A phenylalanine sits in an exposed loop of this target with an asparagine on either side, a greasy aromatic ring in polar company. Just past it come an alanine, an aspartate and a pair of lysines, so a binder here has to handle oil, hydrogen bonds and charge within a few residues. The target is the ribosomal subunit interface protein from a Flavobacteriia bacterium, and the binder is an antibody Fv. Everything below, structures and binding outcomes alike, comes from a model's calculations, not from the bench.

Target sequence: MNIQIQAVNFNADKKLVKLIEDKIQSLTRYYDRIVGAEVYLKVQKTSEKNNKSVDLKISIPGKDPVVKKTSNTFEDALLQAISAMKNNLKRLKEKQRE
Starting binder, heavy chain then light chain: VH: QVQLVQSGAEVKKPGSSVKVSCKASGGSVYNGYISWVRQAPGQGLEWMGGIIPVLGRINYAQKFQGRVTITADESTSTAYMELSSLRSEDTAVYYCARGLPNGVAPYGFVIWGQGTMVTVSS VL: DIQMTQSPSTLSASVGDRVTITCRASQSISSDLAWYQQKPGKAPKLLIYKASTLQSGVPSRFSGSGSGTEFTLTISSLQPDDFATYYCQQDYSDLYTFGGGTKVEIK

Predicted structure:
């Protein structure tokens, strides 16, 4: 699986990148034909809480489901995005059996 | 263009502490990776630790764990390295350094401060 | 910590020579290696990152190669400005380490 990660206007460290890769790889348990993933990490310019966003796009044959989550940390936003994407992929797999 | 300007040279006694500042001009310390590297006279480069303020991430080399504290102040665009319980072996030039402000993982340290000589003698 | 071992520690060469410096990692670091040049009294200067990518403004006579545990820095034709000490540095982990350095001296 090809995983592309972009950090917009900040530096992501190796610990964060490794977490992203591991969580995306875990999605193969729910859909076995994942071709690739694109992840965009952003810090919004406000000084308020919940300013770290994760945009996750999963590429599968014929469709590219997308989720976006924002939280106080990238780690938490990522976990929320993975949970939402897991549910999307399960639903898509069930429809393909119908 | 980002520049890193460090505080001036210091002479310290054994057992005291030193706090070296690193001010970023033409950019911010909040989004970037700031590292501290030292070099004793005639010796090689030694990474001490670093900080990425936006991630809340601080890492210390094991050798300095417990003696080094690295912080950043976004309002003044300044990073700090404090080394406590100084010994003569801590006599060195101390550098701050960073990669470019964008990207996944640093691509090496592109921007370096001018260095701060810290001399520890009785 | 990932240990980085450079060789040789000192190298004597003449202008025009091809110079090769090696760096070995204690574990695989993929291609996450940088090379620096340092002259006396100056801060280090980044030459190469990601094992083989030349930093902007660095002369093309510098090149890097390797992956995994073995890496080389090559200067194809040594110039007077190239007499300096060279360091490798891994950034595979968030606990960076430098090699011990290689001093390139006039023969």
């Amino acid at each position: 699986m090809n995983i592309q990660i972009q950090a917009v206007n900040f530096n992501a460290d190796k610990k964060l990148v490794k977490l992203i890769e591991d969580k995306i790889q875990s999605l193969t348990r729910y859909y076995d034909r994942i071709v690739g993933a694109e992840v965009y990490l952003k810090v919004q310019k406000t000084s308020e809480k919940n300013n770290k966003s994760v945009d996750l796009k999963i590429s599968i044959p014929g469709k590219d489901p997308v989720v976006k989550k924002t939280s106080n940390t990238f780690e938490d936003a990522l976990l929320q995005a993975i949970s939402a994407m897991k549910n999307n992929l399960k639903r898509l797999k069930e429809k393909q059996r119908e | 263009q980002v520049q890193l300007v460090q505080s001036g040279a210091e002479v310290k006694k054994p057992g005291s502490s030193v706090k070296v500042s690193c001010k970023a001009s033409g950019g911010s310390v909040y989004n970037g990776y700031i590292s501290w590297v030292r070099q004793a006279p005639g010796q090689g480069l030694e990474w001490m630790g670093g900080i990425i303020p936006v991630l809340g991430r601080i890492n210390y080399a094991q050798k300095f764990q417990g003696r080094v504290t690295i912080t950043a102040d976004e309002s003044t665009s300044t990073a700090y390295m404090e080394l406590s319980s100084l010994r003569s072996e801590d006599t060195a030039v101390y550098y701050c350094a960073r990669g470019l402000p964008n990207g996944v993982a640093p691509y090496g340290f592109v921007i370096w401060g001018q260095g701060t000589m810290v001399t520890v003698s009785s | 910590d990932i240990q980085m071992t450079q060789s040789p520690s000192t190298l004597s060469a003449s202008v025009g020579d091809r110079v090769t410096i090696t760096c070995r990692a204690s574990q695989s670091i993929s291609s996450d290696l940088a090379w620096y040049q340092q002259k006396p009294g100056k801060a280090p200067k980044l030459l190469i990152y990601k094992a083989s990518t030349l930093q902007s403004g660095v002369p093309s006579r510098f090149s890097g190669s390797g992956s995994g545990t073995e890496f080389t820095l090559t200067i194809s034709s040594l110039q007077p400005d190239d007499f300096a000490t060279y360091y490798c540095q891994q950034d595979y982990s968030d606990l960076y380490t430098f090699g011990g350095g290689t001093k390139v001296e006039i023969k």

Residues are numbered straight along each chain. The loop phenylalanine is target Phe10, between Asn9 and Asn11, followed by Ala12, Asp13, Lys14 and Lys15. In the starting model, heavy-chain Val54 and Leu55 pack on Phe10, heavy-chain Arg57 forms salt bridges with Asp13 and Glu75, and the third heavy-chain CDR lines up along the loop through backbone hydrogen bonds. The light chain mostly works around Lys14.

Trial 1 pairs heavy-chain Gly103Leu with light-chain Asp94Pro. Gly103, in the third heavy-chain CDR, shares backbone-to-backbone hydrogen bonds with target Phe10 and Ala12. Asp94, in the third light-chain CDR, packs on Asp13 and Lys14, and its side chain hydrogen-bonds to the backbone of Lys14 and Lys15. If you make both mutations in this binder, predicted binding to the target goes down, so the starting design stays the best design so far. The model can't place either new residue reliably. Losing the acidic group beside two lysines may contribute, but the pair can't be split.

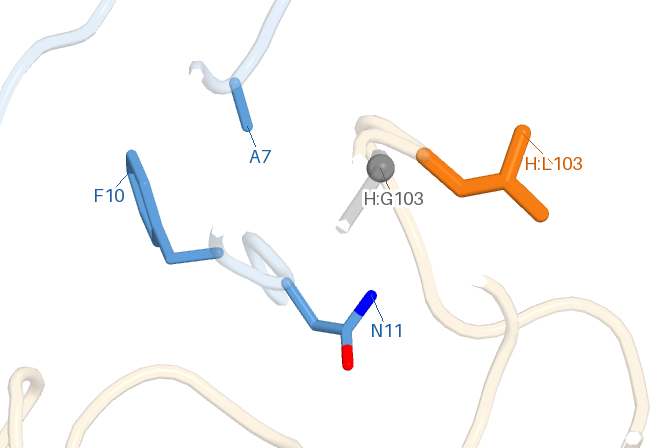
Heavy-chain Gly103Leu near target Ala7, Phe10 and Asn11, with the old side chain in gray, the new one in orange and the target's residues in blue. In every panel, a dashed line is a polar contact in that particular model; the text goes by what most predictions agree on, which may be fewer bonds.

Trial 2 makes one mutation, heavy-chain Tyr33Ile, in the first heavy-chain CDR. Tyr33 packs on target Asn11 and also hydrogen-bonds to it through its own backbone. The Tyr33Ile variant's predicted binding to the target falls far below that of the best design so far, which is kept. Ile33 has no dependable modelled position, so its contacts can't be read. A likely factor is the loss of a large, partly polar aromatic side chain next to a polar asparagine.

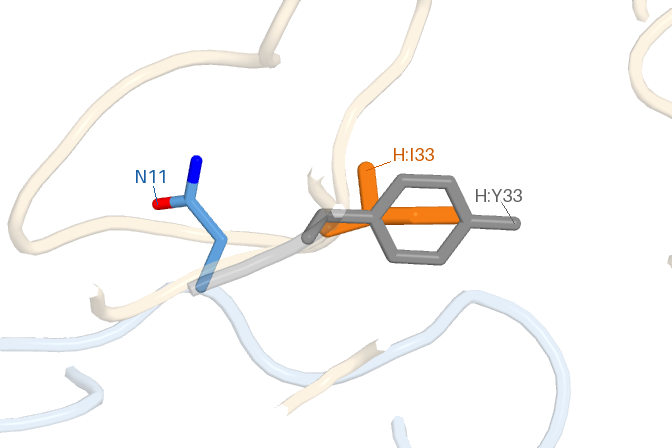
Heavy-chain Tyr33Ile beside target Asn11.

Trial 3 combines heavy-chain Arg57Lys with light-chain Asp91Gly. Arg57, in the second heavy-chain CDR, packs on target Asp13 and makes salt bridges with Asp13 and Glu75, though it also lies near the like-charged Lys15. Asp91, in the third light-chain CDR, makes a backbone hydrogen bond to Lys14. Introducing the two mutations into the binder sharply lowers its predicted affinity for the target, and the best design so far is unchanged. Neither new residue is placed with confidence. Lysine keeps the positive charge at 57, while glycine removes a negative one near Lys14, but the trial can't say which change matters more.

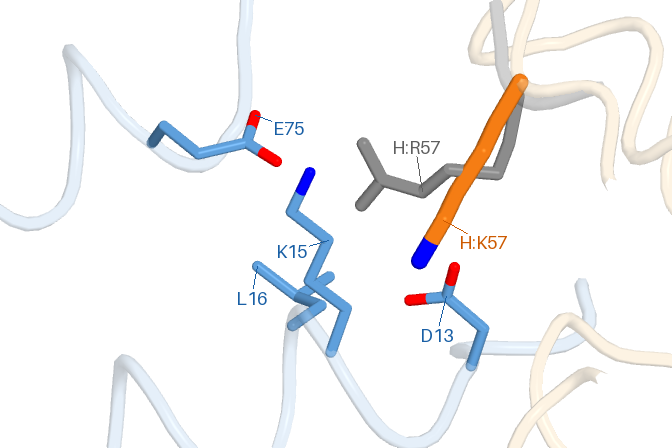
Heavy-chain Arg57Lys, laid onto the earlier design's pose, near target Asp13, Lys15, Leu16 and Glu75.

Trial 4 returns to two of these heavy-chain positions with Tyr33Trp and Arg57Asn. As before, Tyr33 packs on and hydrogen-bonds to target Asn11, and Arg57 bridges Asp13 and Glu75. If you make this pair of mutations in the binder, predicted binding to the target goes down by a wide margin, and the best design so far stands. The model settles on no clear position for Trp33 or Asn57. Asparagine carries no charge, so it can't form the salt bridges, which probably hurts, though the tryptophan may share the blame.

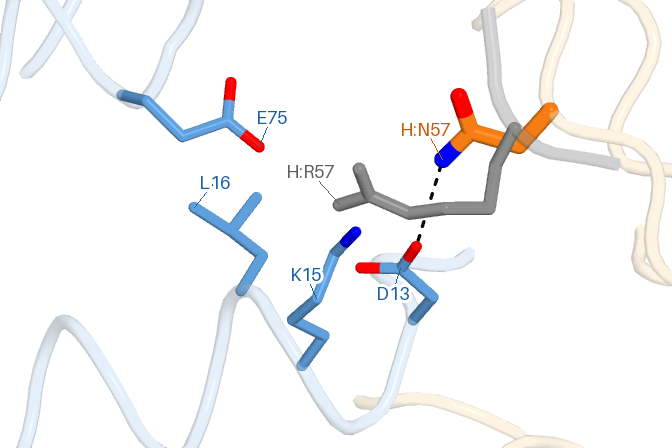
Heavy-chain Arg57Asn near target Asp13, Lys15, Leu16 and Glu75.

Trial 5 tests heavy-chain Ile52Val, a small trim in the second heavy-chain CDR. Ile52 packs on target Asp13. The Ile52Val variant's predicted binding to the target roughly parallels that of the best design so far, which isn't replaced. Val52 makes only glancing contact with Asn11 and Asp13. Around it, Val54 lets go of Val43 and Leu55 lets go of Phe10, while Tyr33 gains packing on Asp13. A near-tie is plausible when one small greasy side chain replaces another.

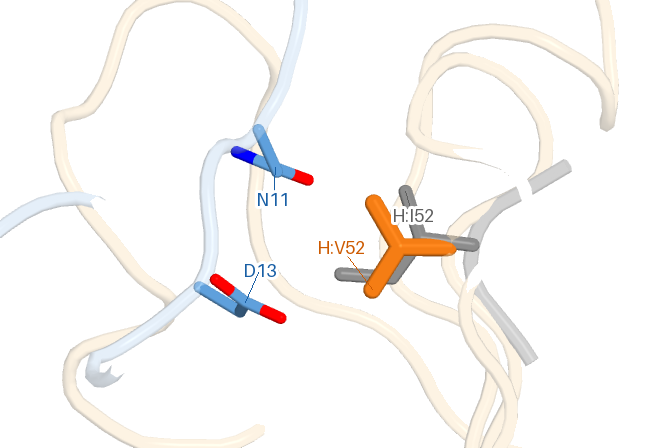
Heavy-chain Ile52Val near target Asn11 and Asp13.

Trial 6 makes light-chain Asp91Pro on its own. Asp91 holds target Lys14 through a backbone hydrogen bond. Introducing Asp91Pro into the binder lowers its predicted affinity for the target, and the best design so far carries on as it was. There is no reliable view of Pro91 in the model. The mutation takes a negative charge away from the neighborhood of a lysine, which is one reasonable explanation.

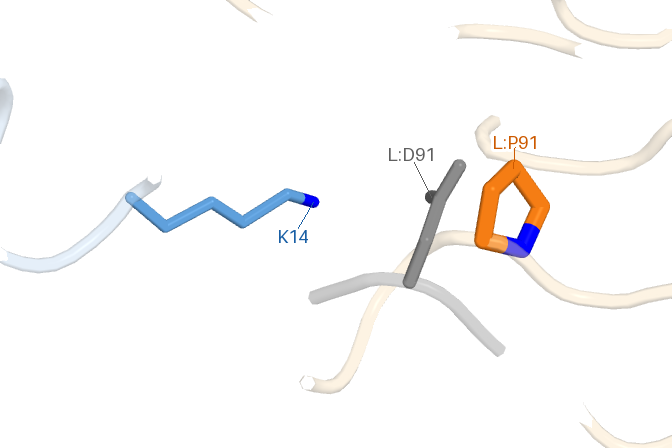
Light-chain Asp91Pro near target Lys14.

Trial 7 makes heavy-chain Ile52Asn, at the position where Ile52 packs on target Asp13. If you make Ile52Asn in this binder, predicted binding to the target goes up, and the variant becomes the best design so far. The Asn52 side chain now hydrogen-bonds to the backbone of Asn11. Heavy-chain Asn31 pays for it, losing its packing on Phe10 and a backbone hydrogen bond with Asn11. The likely gain is polarity: asparagine can hydrogen-bond through its side chain, and isoleucine can't.

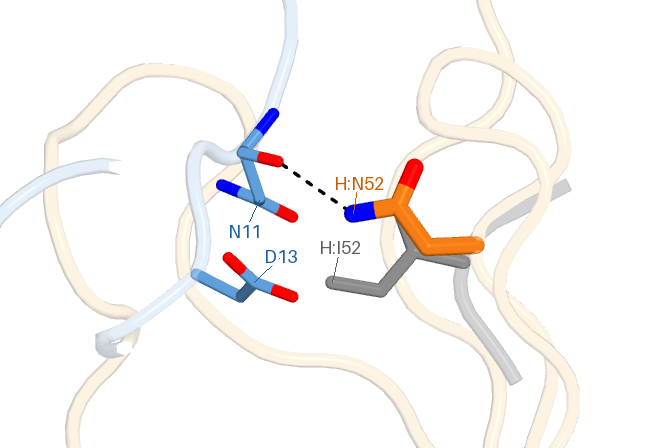
Heavy-chain Ile52Asn near target Asn11 and Asp13.

Trial 8, built on the Asn52 design, makes heavy-chain Tyr33Leu. Here Tyr33 still has its backbone hydrogen bond to target Asn11. The Tyr33Leu variant's predicted binding to the target is far weaker than that of the best design so far, so Tyr33 stays. Leu33 can't be positioned with any certainty. Leucine, like isoleucine before it, is greasy and lacks the aromatic ring, which again looks like a poor match for Asn11.

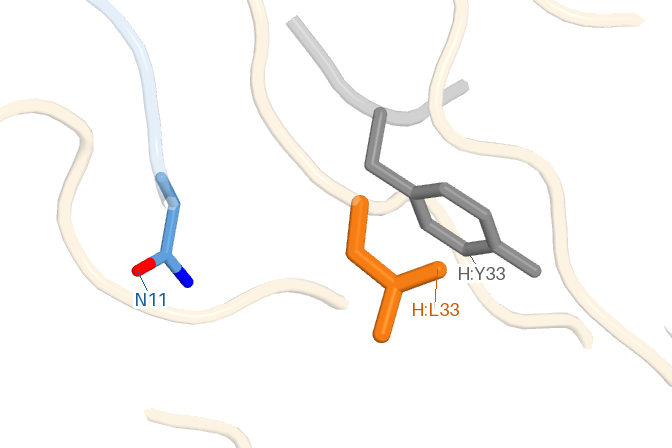
Heavy-chain Tyr33Leu beside target Asn11.

Trial 9 places threonine at two sites, heavy-chain Leu55Thr and light-chain Asp94Thr. Leu55 packs on target Ala12, Asp13, Leu16 and Phe74. Asp94 in this model lies close to the like-charged Asp13. Introducing both mutations into the binder greatly lowers its predicted affinity for the target, and the best design so far is retained. Neither threonine has a trustworthy pose. Threonine is smaller and more polar than leucine, so lost greasy packing is a fair suspect, but the Asp94 mutation can't be ruled out.

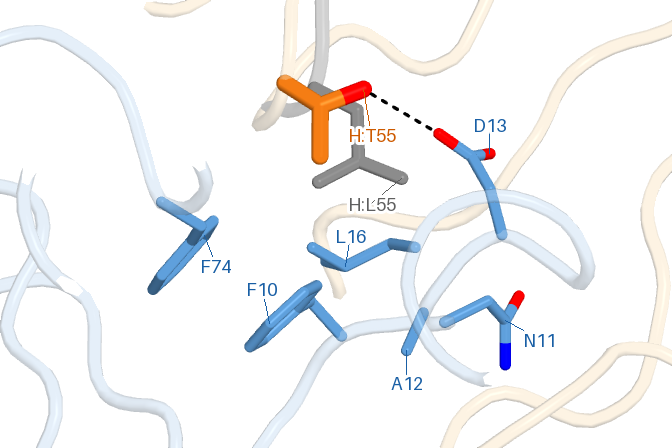
Heavy-chain Leu55Thr near target Phe10, Asn11, Ala12, Asp13, Leu16 and Phe74.

Trial 10 changes two neighbors in the third heavy-chain CDR, Gly99Pro and Leu100Arg. Gly99 has no steady contact with the target, while Leu100 makes a backbone hydrogen bond to Asn11. If you make both mutations in this binder, predicted binding to the target goes up, and Pro99 and Arg100 are carried forward with Asn52. Arg100 keeps the backbone hydrogen bond, and Pro99 just grazes Asn11. Nearby, Asn102 now packs on Val8 and Asn9, and Tyr107 on Asn11. Extra packing may explain the gain, but neither mutation can claim it alone.

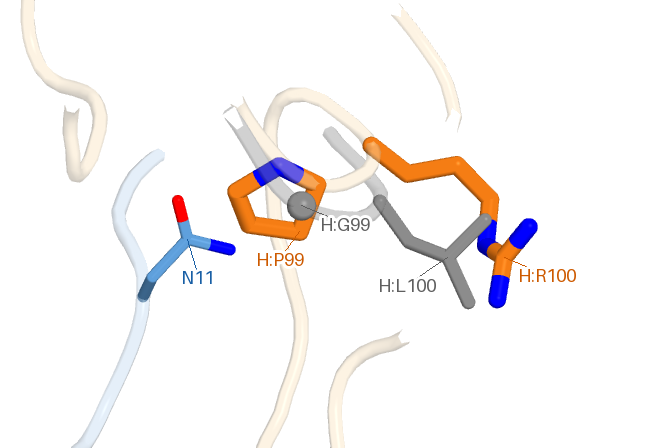
Heavy-chain Gly99Pro and Leu100Arg near target Asn11.

Trial 11 pairs heavy-chain Val54Trp with light-chain Asp91Tyr. Val54 packs on target Phe10, and Asp91 now makes only slight contact with Lys14. The double variant's predicted binding to the target drops well below that of the best design so far, which remains in place. The model is unsure where both new side chains go. Tryptophan is much bulkier than valine and may not fit, while tyrosine gives up the negative charge near Lys14; the two effects are tangled together.

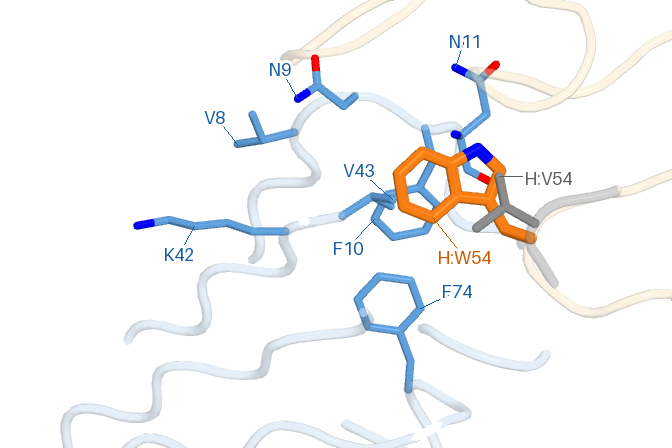
Heavy-chain Val54Trp, laid onto the earlier design's pose, near target Val8, Asn9, Phe10, Asn11, Lys42, Val43 and Phe74.

Trial 12 puts phenylalanine at two positions, heavy-chain Gly103Phe and light-chain Asp94Phe. Gly103 still pairs backbone to backbone with target Phe10 and Ala12, and Asp94 packs on Lys14. Introducing the two mutations into the binder keeps its predicted affinity for the target about the same, so the best design so far doesn't change. Phe103 has a backbone hydrogen bond to Asn11 in place of the earlier pair, and Phe94 has no steady contact. Val104 gains packing on Ala12 while Asn102 loses its packing on Val8 and Asn9, so gains and losses may simply offset.

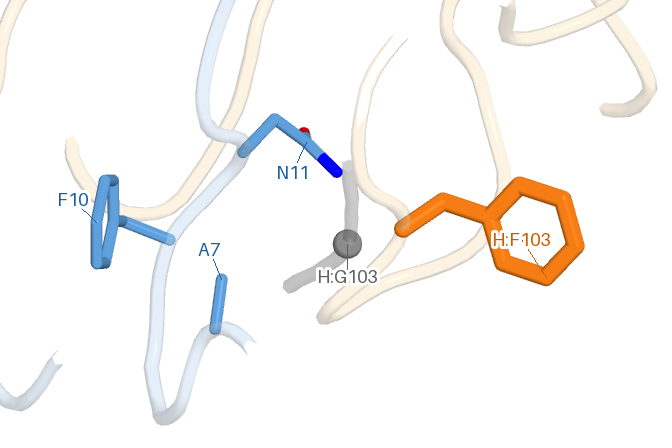
Heavy-chain Gly103Phe near target Ala7, Phe10 and Asn11.

Trial 13 makes light-chain Tyr92Arg, in the third light-chain CDR. Tyr92 only brushes target Lys14. If you make Tyr92Arg in this binder, predicted binding to the target goes down, and the best design so far holds. Arg92 touches Lys14 just as lightly, while the heavy chain loses packing on Phe10, Lys15 and Val8. Placing a positive charge next to a lysine is the probable problem.

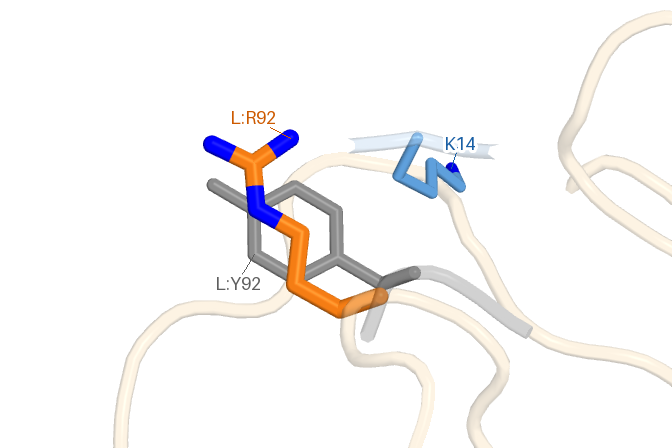
Light-chain Tyr92Arg near target Lys14.

Trial 14 combines heavy-chain Val54Ile with Pro99Gly, which restores the original residue at 99. Val54 packs on target Phe10, and Pro99 lightly touches Asn11. The double variant's predicted binding to the target underperforms the best design so far, so Val54 and Pro99 stay. Ile54 packs on both Phe10 and Val43, yet Gly99 has no steady contact, and Asn102 and Tyr107 lose packing on Val8 and Asn11. Those losses may outweigh the gain at 54, but the trial doesn't separate the two mutations.

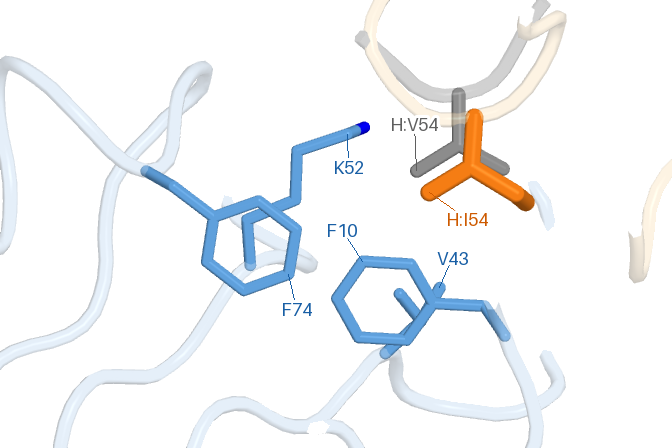
Heavy-chain Val54Ile near target Phe10, Val43, Lys52 and Phe74.

Trial 15 makes heavy-chain Arg100Thr. Arg100 contacts target Asn11 through a backbone hydrogen bond. Introducing Arg100Thr into the binder raises its predicted affinity for the target, and the variant becomes the best design so far. Thr100 keeps that same hydrogen bond. Val54 regains packing on Val43, and Asn102 picks up Ala7 but drops Asn9. The threonine side chain has no listed contact of its own, so the contacts don't clearly explain the gain.

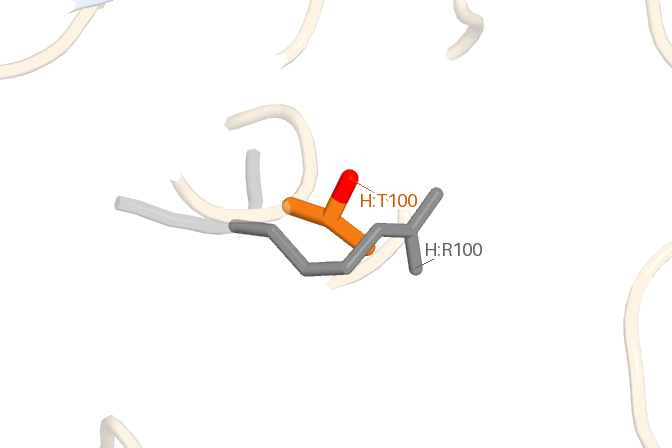
Heavy-chain Arg100Thr, with no target residue close enough to be drawn.

That makes the trial 15 design the best overall, predicted to bind far better than the start. It carries three heavy-chain mutations, Ile52Asn, Gly99Pro and Leu100Thr, and an untouched light chain.

Final binder, heavy chain then light chain: VH: QVQLVQSGAEVKKPGSSVKVSCKASGGSVYNGYISWVRQAPGQGLEWMGGINPVLGRINYAQKFQGRVTITADESTSTAYMELSSLRSEDTAVYYCARPTPNGVAPYGFVIWGQGTMVTVSS VL: DIQMTQSPSTLSASVGDRVTITCRASQSISSDLAWYQQKPGKAPKLLIYKASTLQSGVPSRFSGSGSGTEFTLTISSLQPDDFATYYCQQDYSDLYTFGGGTKVEIK

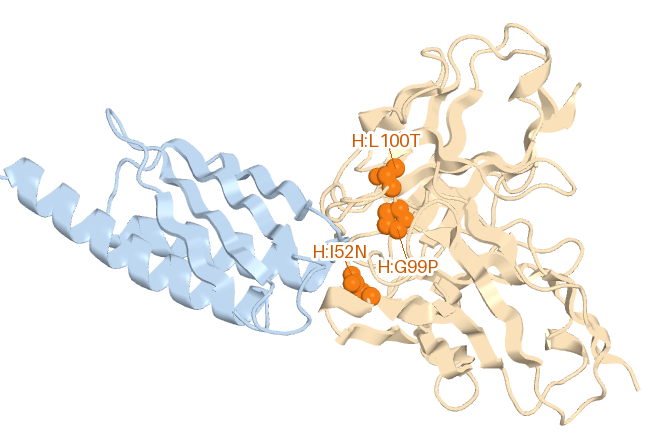
The whole final complex, with the target in pale blue, the binder in pale orange and the side chains that differ from the start as orange spheres.

What does this target want from a binder? The predictions favor a heavy chain that follows the loop from Asn9 to Asp13. Position 33 carries real weight: keep the tyrosine, since isoleucine and leucine each cost a lot alone, and tryptophan fared badly in a pair. Position 52 wants a side chain that can hydrogen-bond to the backbone of Asn11; asparagine beats isoleucine, while valine merely matches it. Positions 54 and 55 offer greasy packing for Phe10 and its neighbors. Leucine at 55 and a modest valine at 54 look safest, though their replacements were only tried alongside other mutations.

Arg57 faces Asp13 and Glu75, and both of its replacements went with large predicted losses, again in pairs. At 99, proline appears in a gain and its removal in a loss, which is suggestive but not proof. At 100, threonine is favored over arginine. Gly103 is less clear-cut, because phenylalanine came through in one pair and leucine didn't in another.

On the light chain, the predictions favor an acidic residue at 91 near Lys14, and they advise against adding positive charge at 92. Asp94 also suits the lysines, but its evidence is mixed and always comes from pairs.